# Changing an antibody Fv against WhiA, step by step

The target is WhiA, a putative sporulation transcription regulator from Actinomycetes, and the sequence used here may cover just one domain. The binder is an antibody Fv.

Target sequence: MQRALEILGDDVPDHLRVAGDLRMAHKQASLEELGALAQPPMTKDAVAGRIRRLLAMADKRAGELGVPDTEAVISADLLDD

Starting design: VH: QVQLVQSGAEVKKPGSSVKVSCKASGGILSRFTISWVRQAPGQGLEWMGWIISSLDKTNYAQKFQGRVIITADESSNTAYMELNSLKSEDTAVYYCAKLKRNYDDDEPSTFQMILDIWGQGTMVTVSS VL: DIVLTQTPLSLPVSLGDQASISCRSSQSLLDSDGDNALHWYLQKPGQSPKLLIYKASNRASGVPDRFSGSGSGTDFTLKISRVEAEDLGVYFCSQSISWSSLTFGAGTKLELK

The predicted pose of the binder on its target:
């Protein structure tokens, strides 16, 4: 997640940025726990979808810039029970 | 609101260097791509390069490769452009500018250099 | 390198006239998303450039409806439906089809007759 936010900077939809920041604040939370912490609360599938879109956007941008992408951390960001 | 405030005008001799600062307010510099553009008196706009400080990545226009150094200091929220081996042809107003966000909705966009917020400009005069 | 050719270089007008400025690219500016990487800036005397139109046809925030952009690929047009005194200055097109370069047209000076 940190890498994705470094690649995108402010060039990311606000609701996806919020999901990324929430994961950074709660690195050990399951997706269900993370959804419960969102404001308003979200299902685990909804928060997982936002995280996947954020990582996909960062990877597209990384390819454009010729920099390393987020592949090394993707499984940790989508942590489940 | 994001604002970019540049350092004051400078008078330099040929062969010297200049370092222009660009301080961001109302935003976090490490979240921006900062581009540098110059304009000689009565002339058009000329792109010099950009920096993405969070990635420690710079890109320079071919014309300035080897003479320009673009840096950023995240602790002071300031970007810098240094131009070396100054010539009289380098007399110009130097601008910093922030790239526009392309993702105002849910659709990702291809990276593009759209300059939406500009500094006030810094006049650099190179004379003997 | 991509060359942008603006015509005319000087455009004398009366207030209330319609104005039309052309920008032609040496290469297609259509990106893989179907967007045109062509943007327009206005520089008033003594001021920094200001973004007017991005991606050929999108008005930047706060830009009046009298400004419109059109075109695709290599040929682009900026139109002002009714010129006002605040519209006078130099108009630049720019291209950004690649992350590795940005170029500008030579500019079109919009000035009173």
């Amino acid at each position: 997640m940190q890498r994705a936010l470094e690649i995108l900077g402010d060039d990311v939809p606000d609701h996806l940025r919020v999901a990324g920041d929430l994961r950074m604040a709660h690195k050990q939370a399951s997706l269900e726990e993370l959804g419960a912490l969102a404001q308003p609360p979200m299902t685990k599938d909804a928060v997982a979808g936002r995280i996947r879109r954020l990582l996909a956007m960062a990877d597209k941008r990384a390819g454009e810039l010729g920099v390393p992408d987020t592949e090394a951390v993707i499984s940790a960001d989508l942590l489940d029970d | 609101q994001v604002q970019l405030v540049q350092s004051g005008a400078e008078v330099k001799k040929p062969g010297s260097s200049v370092k222009v600062s660009c301080k961001a307010s109302g935003g976090i510099l490490s979240r921006f791509t900062i581009s540098w553009v110059r304009q000689a008196p009565g002339q058009g706009l000329e792109w010099m390069g950009w920096i993405i400080s969070s990635l420690d990545k710079t890109n320079y226009a071919q014309k300035f490769q080897g003479r320009v150094i673009i840096t950023a200091d995240e602790s002071s929220n300031t970007a810098y452009m240094e131009l070396n081996s100054l010539k009289s042809e380098d007399t110009a107003v130097y601008y910093c500018a922030k790239l526009k966000r392309n993702y105002d909705d849910d659709e990702p966009s291809t990276f593009q250099m759209i300059l939406d917020i500009w500094g006030q400009g810094t006049m650099v005069t190179v004379s003997s | 390198d991509i060359v942008l050719t603006q015509t005319p270089l000087s455009l004398p007008v009366s207030l209330g006239d319609q104005a039309s400025i052309s920008c032609r690219s040496s290469q297609s500016l259509l990106d893989s998303d179907g967007d045109n990487a062509l943007h327009w800036y206005l520089q008033k005397p003594g001021q920094s450039p200001k973004l007017l139109i991005y991606k050929a046809s999108n008005r930047a925030s706060g830009v009046p409806d009298r400004f419109s952009g059109s075109g695709s690929g290599t040929d682009f047009t900026l139109k002002i439906s009714r010129v006002e005194a605040e519209d006078l200055g130099v108009y630049f097109c720019s291209q950004s089809i690649s992350w590795s370069s940005l170029t500008f047209g030579a500019g079109t000076k919009l000035e009173l007759k």

Binder residues carry H: for the heavy chain or L: for the light chain, and target residues have no prefix. Numbering runs sequentially along each chain, not by an antibody scheme. Every structure and every shift in binding comes from a computer model, and none has been measured.

The site has two helical faces. One holds E6 and I7, followed by an acidic loop (G9 to P13) and then D14 to R17. The other runs from R53 to L65, mixing basic K60 and R61 with acidic E64 and nonpolar M57 and L65. In the starting design, CDR-H3 spans both faces, CDR-H1 meets the acidic loop, CDR-H2 covers I7 and L65, and the light chain reaches K60, E64 and L65.

Each step alters the parent sequence, meaning the best design so far.

## Step 1: H:D105S

H:D105, in CDR-H3, only grazes P13. Predicted engagement of the target by the H:D105S variant intensifies, and it becomes the parent sequence.

The serine merely brushes P13 and M57, but neighboring H:D106 now rests against R53. H:R31 gains a salt bridge to D10 as H:K98 loses one. Removing a negative charge with no partner may help this acidic stretch of CDR-H3 settle.

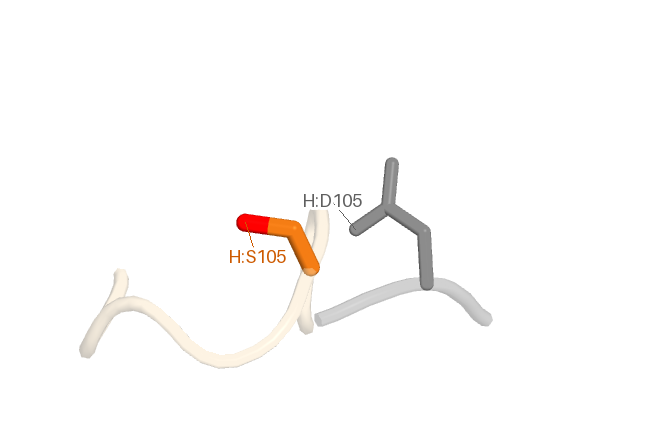
H:D105S, with the old side chain gray and the new one orange; target residues are blue in these close-ups, though none is near enough to appear here. In every panel, a dashed line is a polar contact in that particular model; the text counts only contacts that most of the models share.

## Step 2: H:S109N

H:S109, in CDR-H3, hydrogen-bonds to R61 through its backbone. The H:S109N variant is predicted to bind about the same, so the parent sequence stays.

The asparagine only skims K60, R61 and E64, and H:T110 loses a hydrogen bond to K60. These polar contacts seem to count for little here.

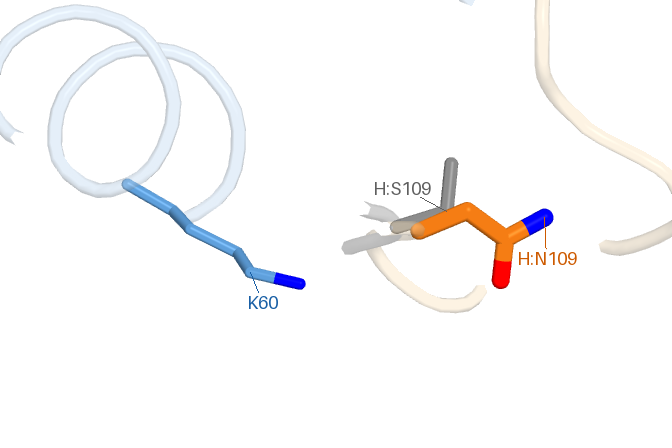
H:S109N beside target K60.

## Step 3: H:L55D

H:L55, in CDR-H2, lies against E6 and I7. Under H:L55D, predicted affinity goes down sharply, and the change is dropped.

The model finds no reliable placement for this variant. Aspartate probably fails twice over, giving I7 no nonpolar partner and bringing a negative charge up to E6.

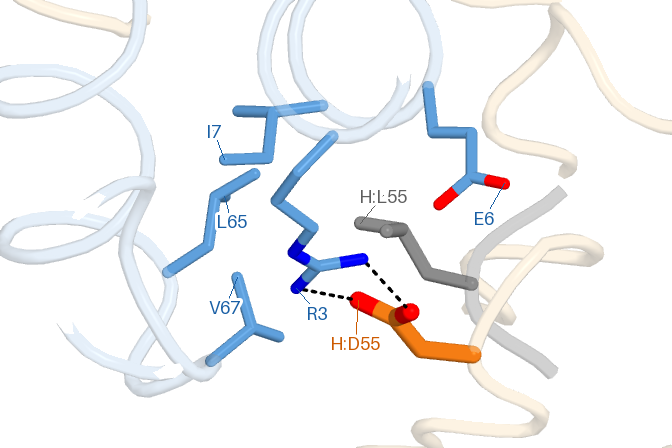
H:L55D with target R3, E6, I7, L65 and V67.

## Step 4: H:T110W and H:F111Y

In CDR-H3, H:T110 hydrogen-bonds to K60, while H:F111 leans on R61 and makes a backbone hydrogen bond to E64. Given H:T110W and H:F111Y, the variant is expected to fall short of the parent sequence, and neither is kept.

The tryptophan lies against E64 instead of bonding to K60. The tyrosine retains the old contacts and adds D11, but L:W99 loses its hydrogen bond to the E64 backbone. Crowding around E64 is plausible, though neither change can be blamed alone.

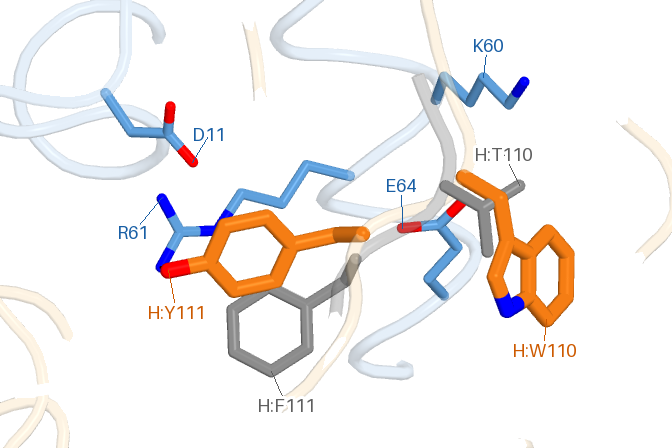
H:T110W and H:F111Y with target D11, K60, R61 and E64.

## Step 5: H:K57Y, H:D106I and H:F111D

H:K57, in CDR-H2, touches V67. H:D106 hydrogen-bonds to H15, rests on L16 and forms a salt bridge with R53, and H:F111 sits against R61 and bonds to E64. For predicted binding, H:K57Y, H:D106I and H:F111D together are severely detrimental, and all are discarded.

No trustworthy complex emerges. Isoleucine cannot make the polar bonds of H:D106, and aspartate replaces a ring with a negative charge near E64. Either could matter, as could the new tyrosine.

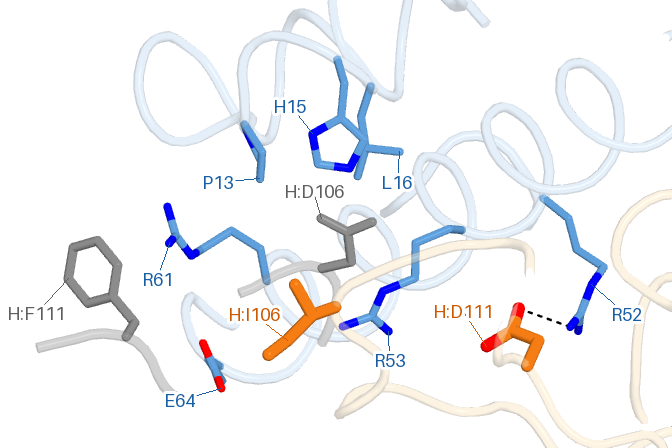
H:D106I and H:F111D with target P13, H15, L16, R52, R53, R61 and E64.

## Step 6: H:Y103I and L:W99K

H:Y103, in CDR-H3, covers D11, V12 and P13. L:W99, in CDR-L3, lies on E64 and L65 and hydrogen-bonds to the E64 backbone. With H:Y103I and L:W99K, the result is a tighter predicted binder than the parent sequence, and both carry forward.

The footprint shrinks: the isoleucine keeps only P13, and the lysine rests on E64. A compact nonpolar group may suit the proline, and a positive charge may suit the glutamate even without a salt bridge. Their shares of the gain cannot be separated.

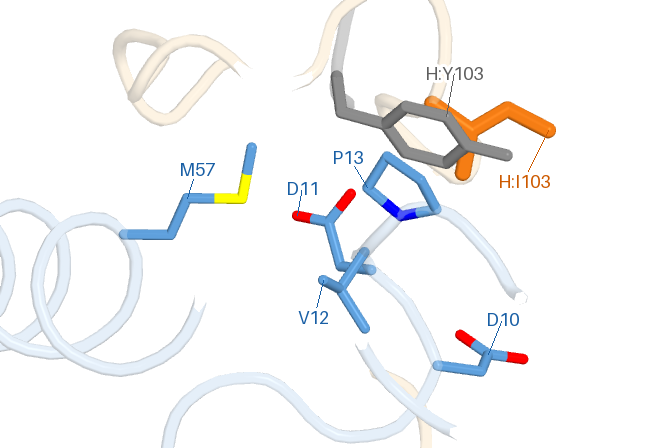
H:Y103I with target D10, D11, V12, P13 and M57.

## Step 7: H:L99K

H:L99, in CDR-H3, has no lasting contact with the target. Modelled engagement by the H:L99K variant strengthens, making it the new parent sequence.

The lysine forms a salt bridge with D11, while H:K98 regains its bridge to D10. Pairing with the acidic loop apparently outweighs the repulsion from nearby R61.

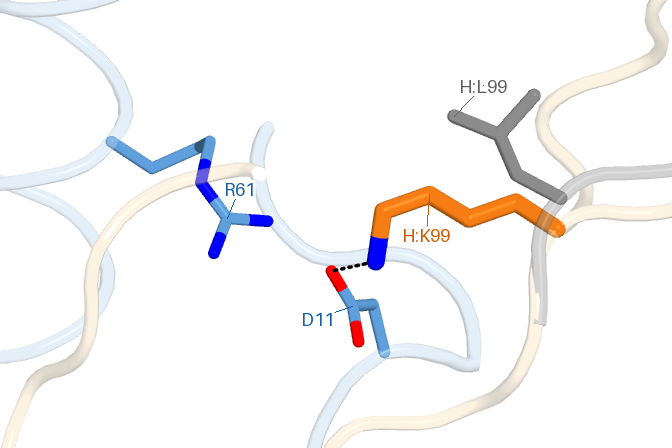
H:L99K with target D11 and R61.

## Step 8: H:P108D and H:F111H

In CDR-H3, H:P108 nestles against A56, M57 and K60. H:F111 lies on R61 and L65 and keeps its backbone bond to E64. The variant with H:P108D and H:F111H is predicted to bind worse and is set aside.

The aspartate makes a backbone hydrogen bond to K60, and the histidine touches and hydrogen-bonds to R61. However, the pair gives up A56, M57, E64 and L65, and H:W50 also leaves L65. The new bonds probably cannot repay the lost nonpolar contact.

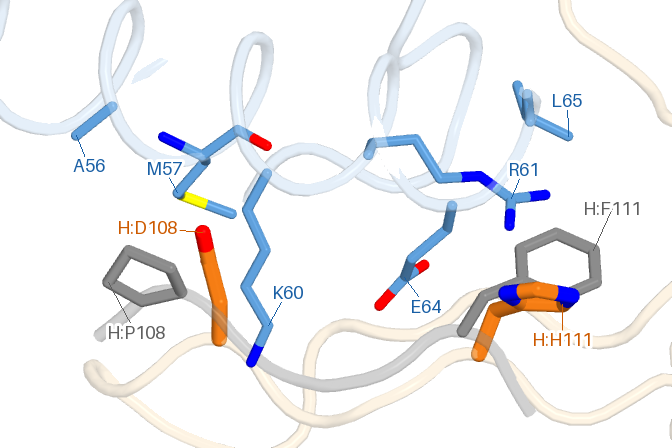
H:P108D and H:F111H with target A56, M57, K60, R61, E64 and L65.

## Step 9: H:R31S, H:R101S and H:I103V

H:R31, in CDR-H1, touches G9, D10 and the like-charged R17. H:R101, in CDR-H3, bonds to the backbone of D10 and V12 and forms a salt bridge with D14, while H:I103 rests on P13. Under H:R31S, H:R101S and H:I103V, computed affinity goes down, so the parent sequence stands.

H:S31 keeps G9 and a backbone bond to D10, H:S101 merely lies against D10, and the valine still meets P13. Shrinking three side chains and removing two positive charges may leave the acidic loop poorly covered, but no single cause is isolated.

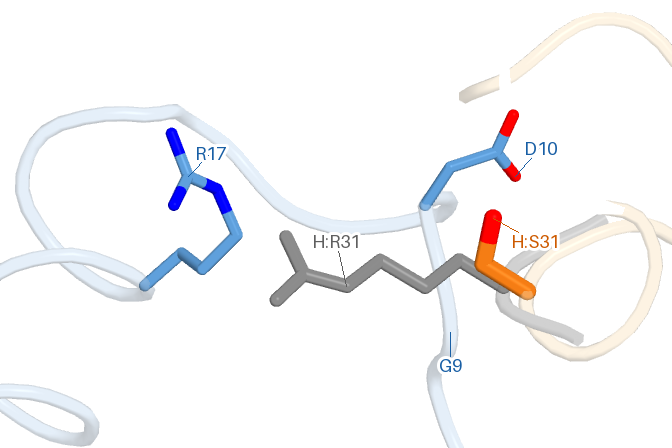
H:R31S with target G9, D10 and R17.

## Step 10: H:R101F

This step changes only H:R101, the partner of D10, V12 and D14. Given H:R101F, the variant is expected to roughly equal the parent sequence and is not adopted.

The ring lies on D10 and D11, and H:R31 replaces H:K98 in the salt bridge to D10. The arginine's polar bonds thus look replaceable, perhaps because a large side chain compensates by covering the loop.

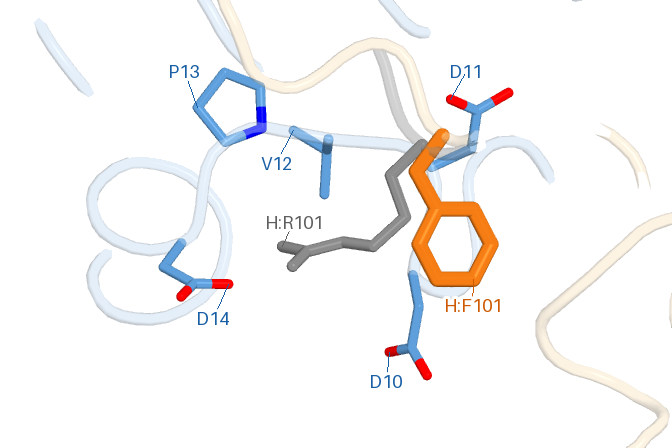
H:R101F with target D10, D11, V12, P13 and D14.

## Step 11: H:S54L and H:F111Y

H:S54, in CDR-H2, touches E6 and hydrogen-bonds to its backbone, and H:F111 contacts R61, E64 and L65. H:S54L with H:F111Y is predicted to be detrimental to binding, and both are dropped.

The leucine still touches E6 but cannot make the hydrogen bond. The tyrosine retains its partners, while H:D106 sits less closely against R53. The missing bond is a candidate cause, but so is H:F111Y, which also appears in step 4.

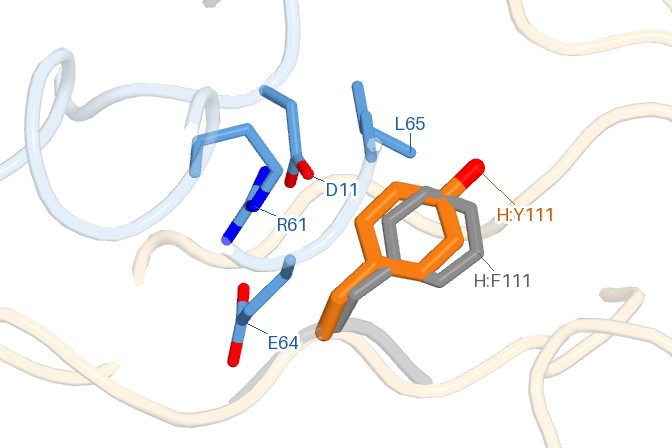
H:F111Y with target D11, R61, E64 and L65.

## Step 12: H:F32I, H:S109N and H:M113I

H:F32, in CDR-H1, rests on D10. In CDR-H3, H:S109 makes its backbone bond to R61, and H:M113 has no steady partner on the target. Combining H:F32I, H:S109N and H:M113I yields a tighter predicted binder, which becomes the parent sequence.

The asparagine hydrogen-bonds to R61, H:I32 scarcely reaches D10, H:I113 stays off the target, and H:K98 loses its salt bridge. These contacts do not explain the gain. H:S109N alone was neutral on an earlier parent sequence, so the isoleucines or the combination may help shape the loops.

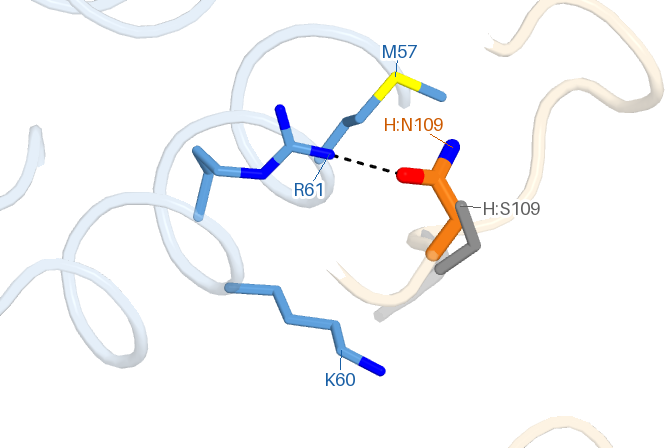
H:S109N with target M57, K60 and R61.

## Step 13: H:I52W

H:I52, in CDR-H2, sits against L65. Predicted engagement by the H:I52W variant wanes drastically, and the isoleucine stays.

The tryptophan leaves L65 for I7, L8 and R61, while H:S54 loosens against E6 and H:D106 against H15 and L16. The large ring probably wedges between the helices and disturbs the fit elsewhere.

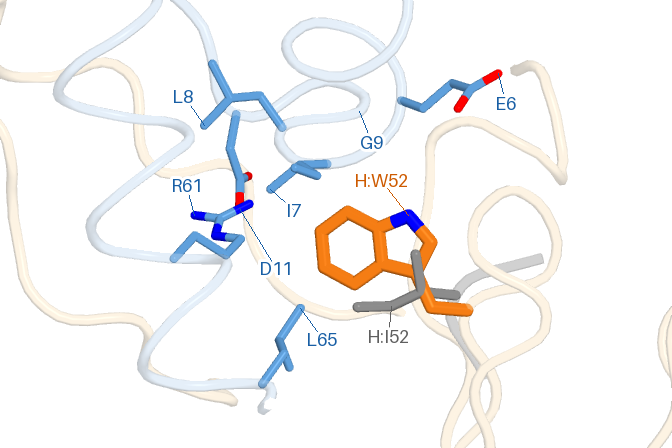
H:I52W with target E6, I7, L8, G9, D11, R61 and L65.

## Step 14: H:R31H, H:L55I and L:D33E

H:R31 touches G9, D10 and R17, and H:L55 lies on E6 and I7. L:D33, in CDR-L1, forms a salt bridge with K60. With H:R31H, H:L55I and L:D33E, modelled binding is about the same, so the parent sequence remains.

The histidine keeps G9 and D10 but leaves R17, the isoleucine adds V67, and the glutamate hardly reaches K60. Small gains and losses may cancel. Unlike the aspartate of step 3, H:I55 preserves a nonpolar partner for I7.

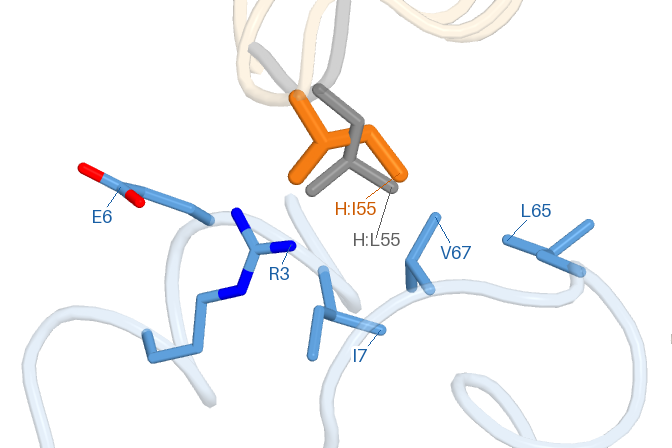
H:L55I with target R3, E6, I7, L65 and V67.

## Step 15: L:D33Y

L:D33 pairs its negative charge with K60. Under L:D33Y, predicted affinity goes down, and the aspartate is retained.

The tyrosine hydrogen-bonds to K60, but H:W50 slips off L65 and H:D106 sits less closely against H15 and L16. Since glutamate is tolerated in step 14 without a salt bridge, the cost may lie in added bulk or in losing negative charge near K60.

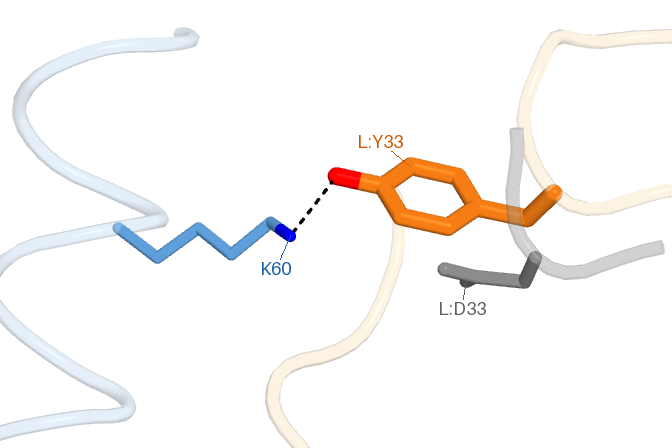
L:D33Y beside target K60.

## Step 16: H:K57W

H:K57 hydrogen-bonds to the backbone of L65. Given H:K57W, the variant is expected to bind less well than the parent sequence and is not kept.

The tryptophan preserves that bond and adds G66 and V67, though H:R31 leaves G9. The contacts offer no clear explanation; the lysine's charge or flexibility may matter.

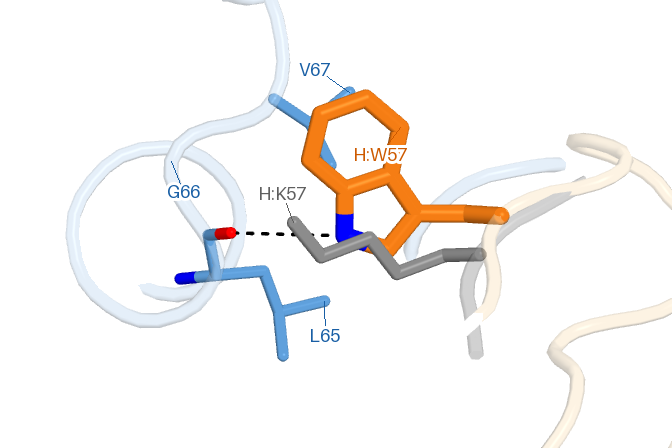
H:K57W with target L65, G66 and V67.

## Step 17: H:D106N

H:D106 hydrogen-bonds to H15, rests on L16 and forms a salt bridge with R53. For predicted binding, H:D106N is detrimental, and the parent sequence stands.

The asparagine only brushes P13 and H15. H:P108 also loses A56, H:N109 its bond to R61, and H:W50 its contact with L65. Because asparagine nearly matches aspartate in shape, the negative charge is probably what anchors this part of CDR-H3.

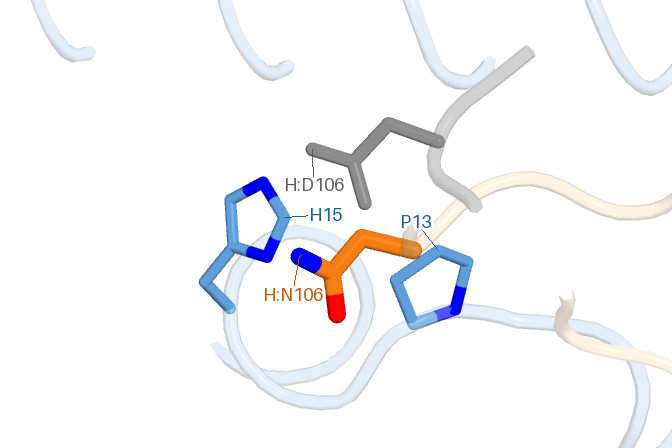
H:D106N with target P13 and H15, the old binder laid onto the new pose.

## What this target wants from a binder

The best design comes from step 12 and carries H:F32I, H:L99K, H:Y103I, H:D105S, H:S109N, H:M113I and L:W99K. It is predicted to bind far better than the starting design, with a confidently modelled interface.

Final design: VH: QVQLVQSGAEVKKPGSSVKVSCKASGGILSRITISWVRQAPGQGLEWMGWIISSLDKTNYAQKFQGRVIITADESSNTAYMELNSLKSEDTAVYYCAKKKRNIDSDEPNTFQIILDIWGQGTMVTVSS VL: DIVLTQTPLSLPVSLGDQASISCRSSQSLLDSDGDNALHWYLQKPGQSPKLLIYKASNRASGVPDRFSGSGSGTDFTLKISRVEAEDLGVYFCSQSISKSSLTFGAGTKLELK

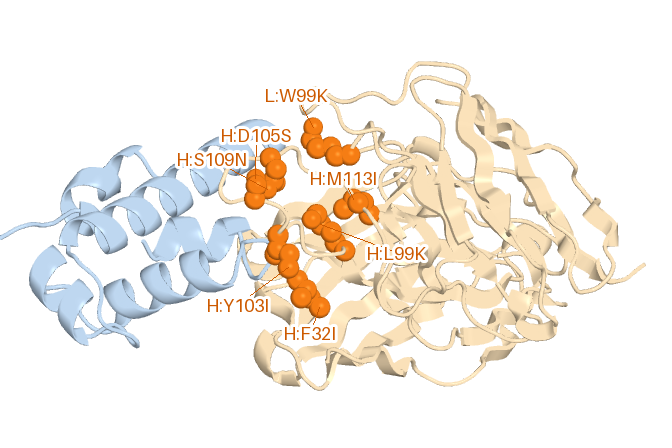
The whole final complex, with the target pale blue, the binder pale orange and side chains that differ from the start as orange spheres.

The predictions favor charges matched to their local surroundings: H:K99 facing D11, H:D106 facing H15 and R53, and an acidic residue at L:33 near K60. At H:105, serine is preferred to an unpaired aspartate. H:101 accepts either arginine or phenylalanine over the acidic loop.

They also favor moderately sized nonpolar residues in CDR-H2, with H:I52 on L65 and leucine or isoleucine at H:55 on I7. Evidence from combined changes, which is less certain, supports H:P108 on A56 and M57, H:F111 on R61 and L65, H:S54 bonding to E6, and H:I103 on P13 together with L:K99 beside E64.

The predictions argue against a negative charge at H:55, neutralizing H:D106, and large aromatic rings at H:52, H:57 or L:33. A side chain that touches more of the target can still lower predicted binding, so check what each change does to the rest of the interface.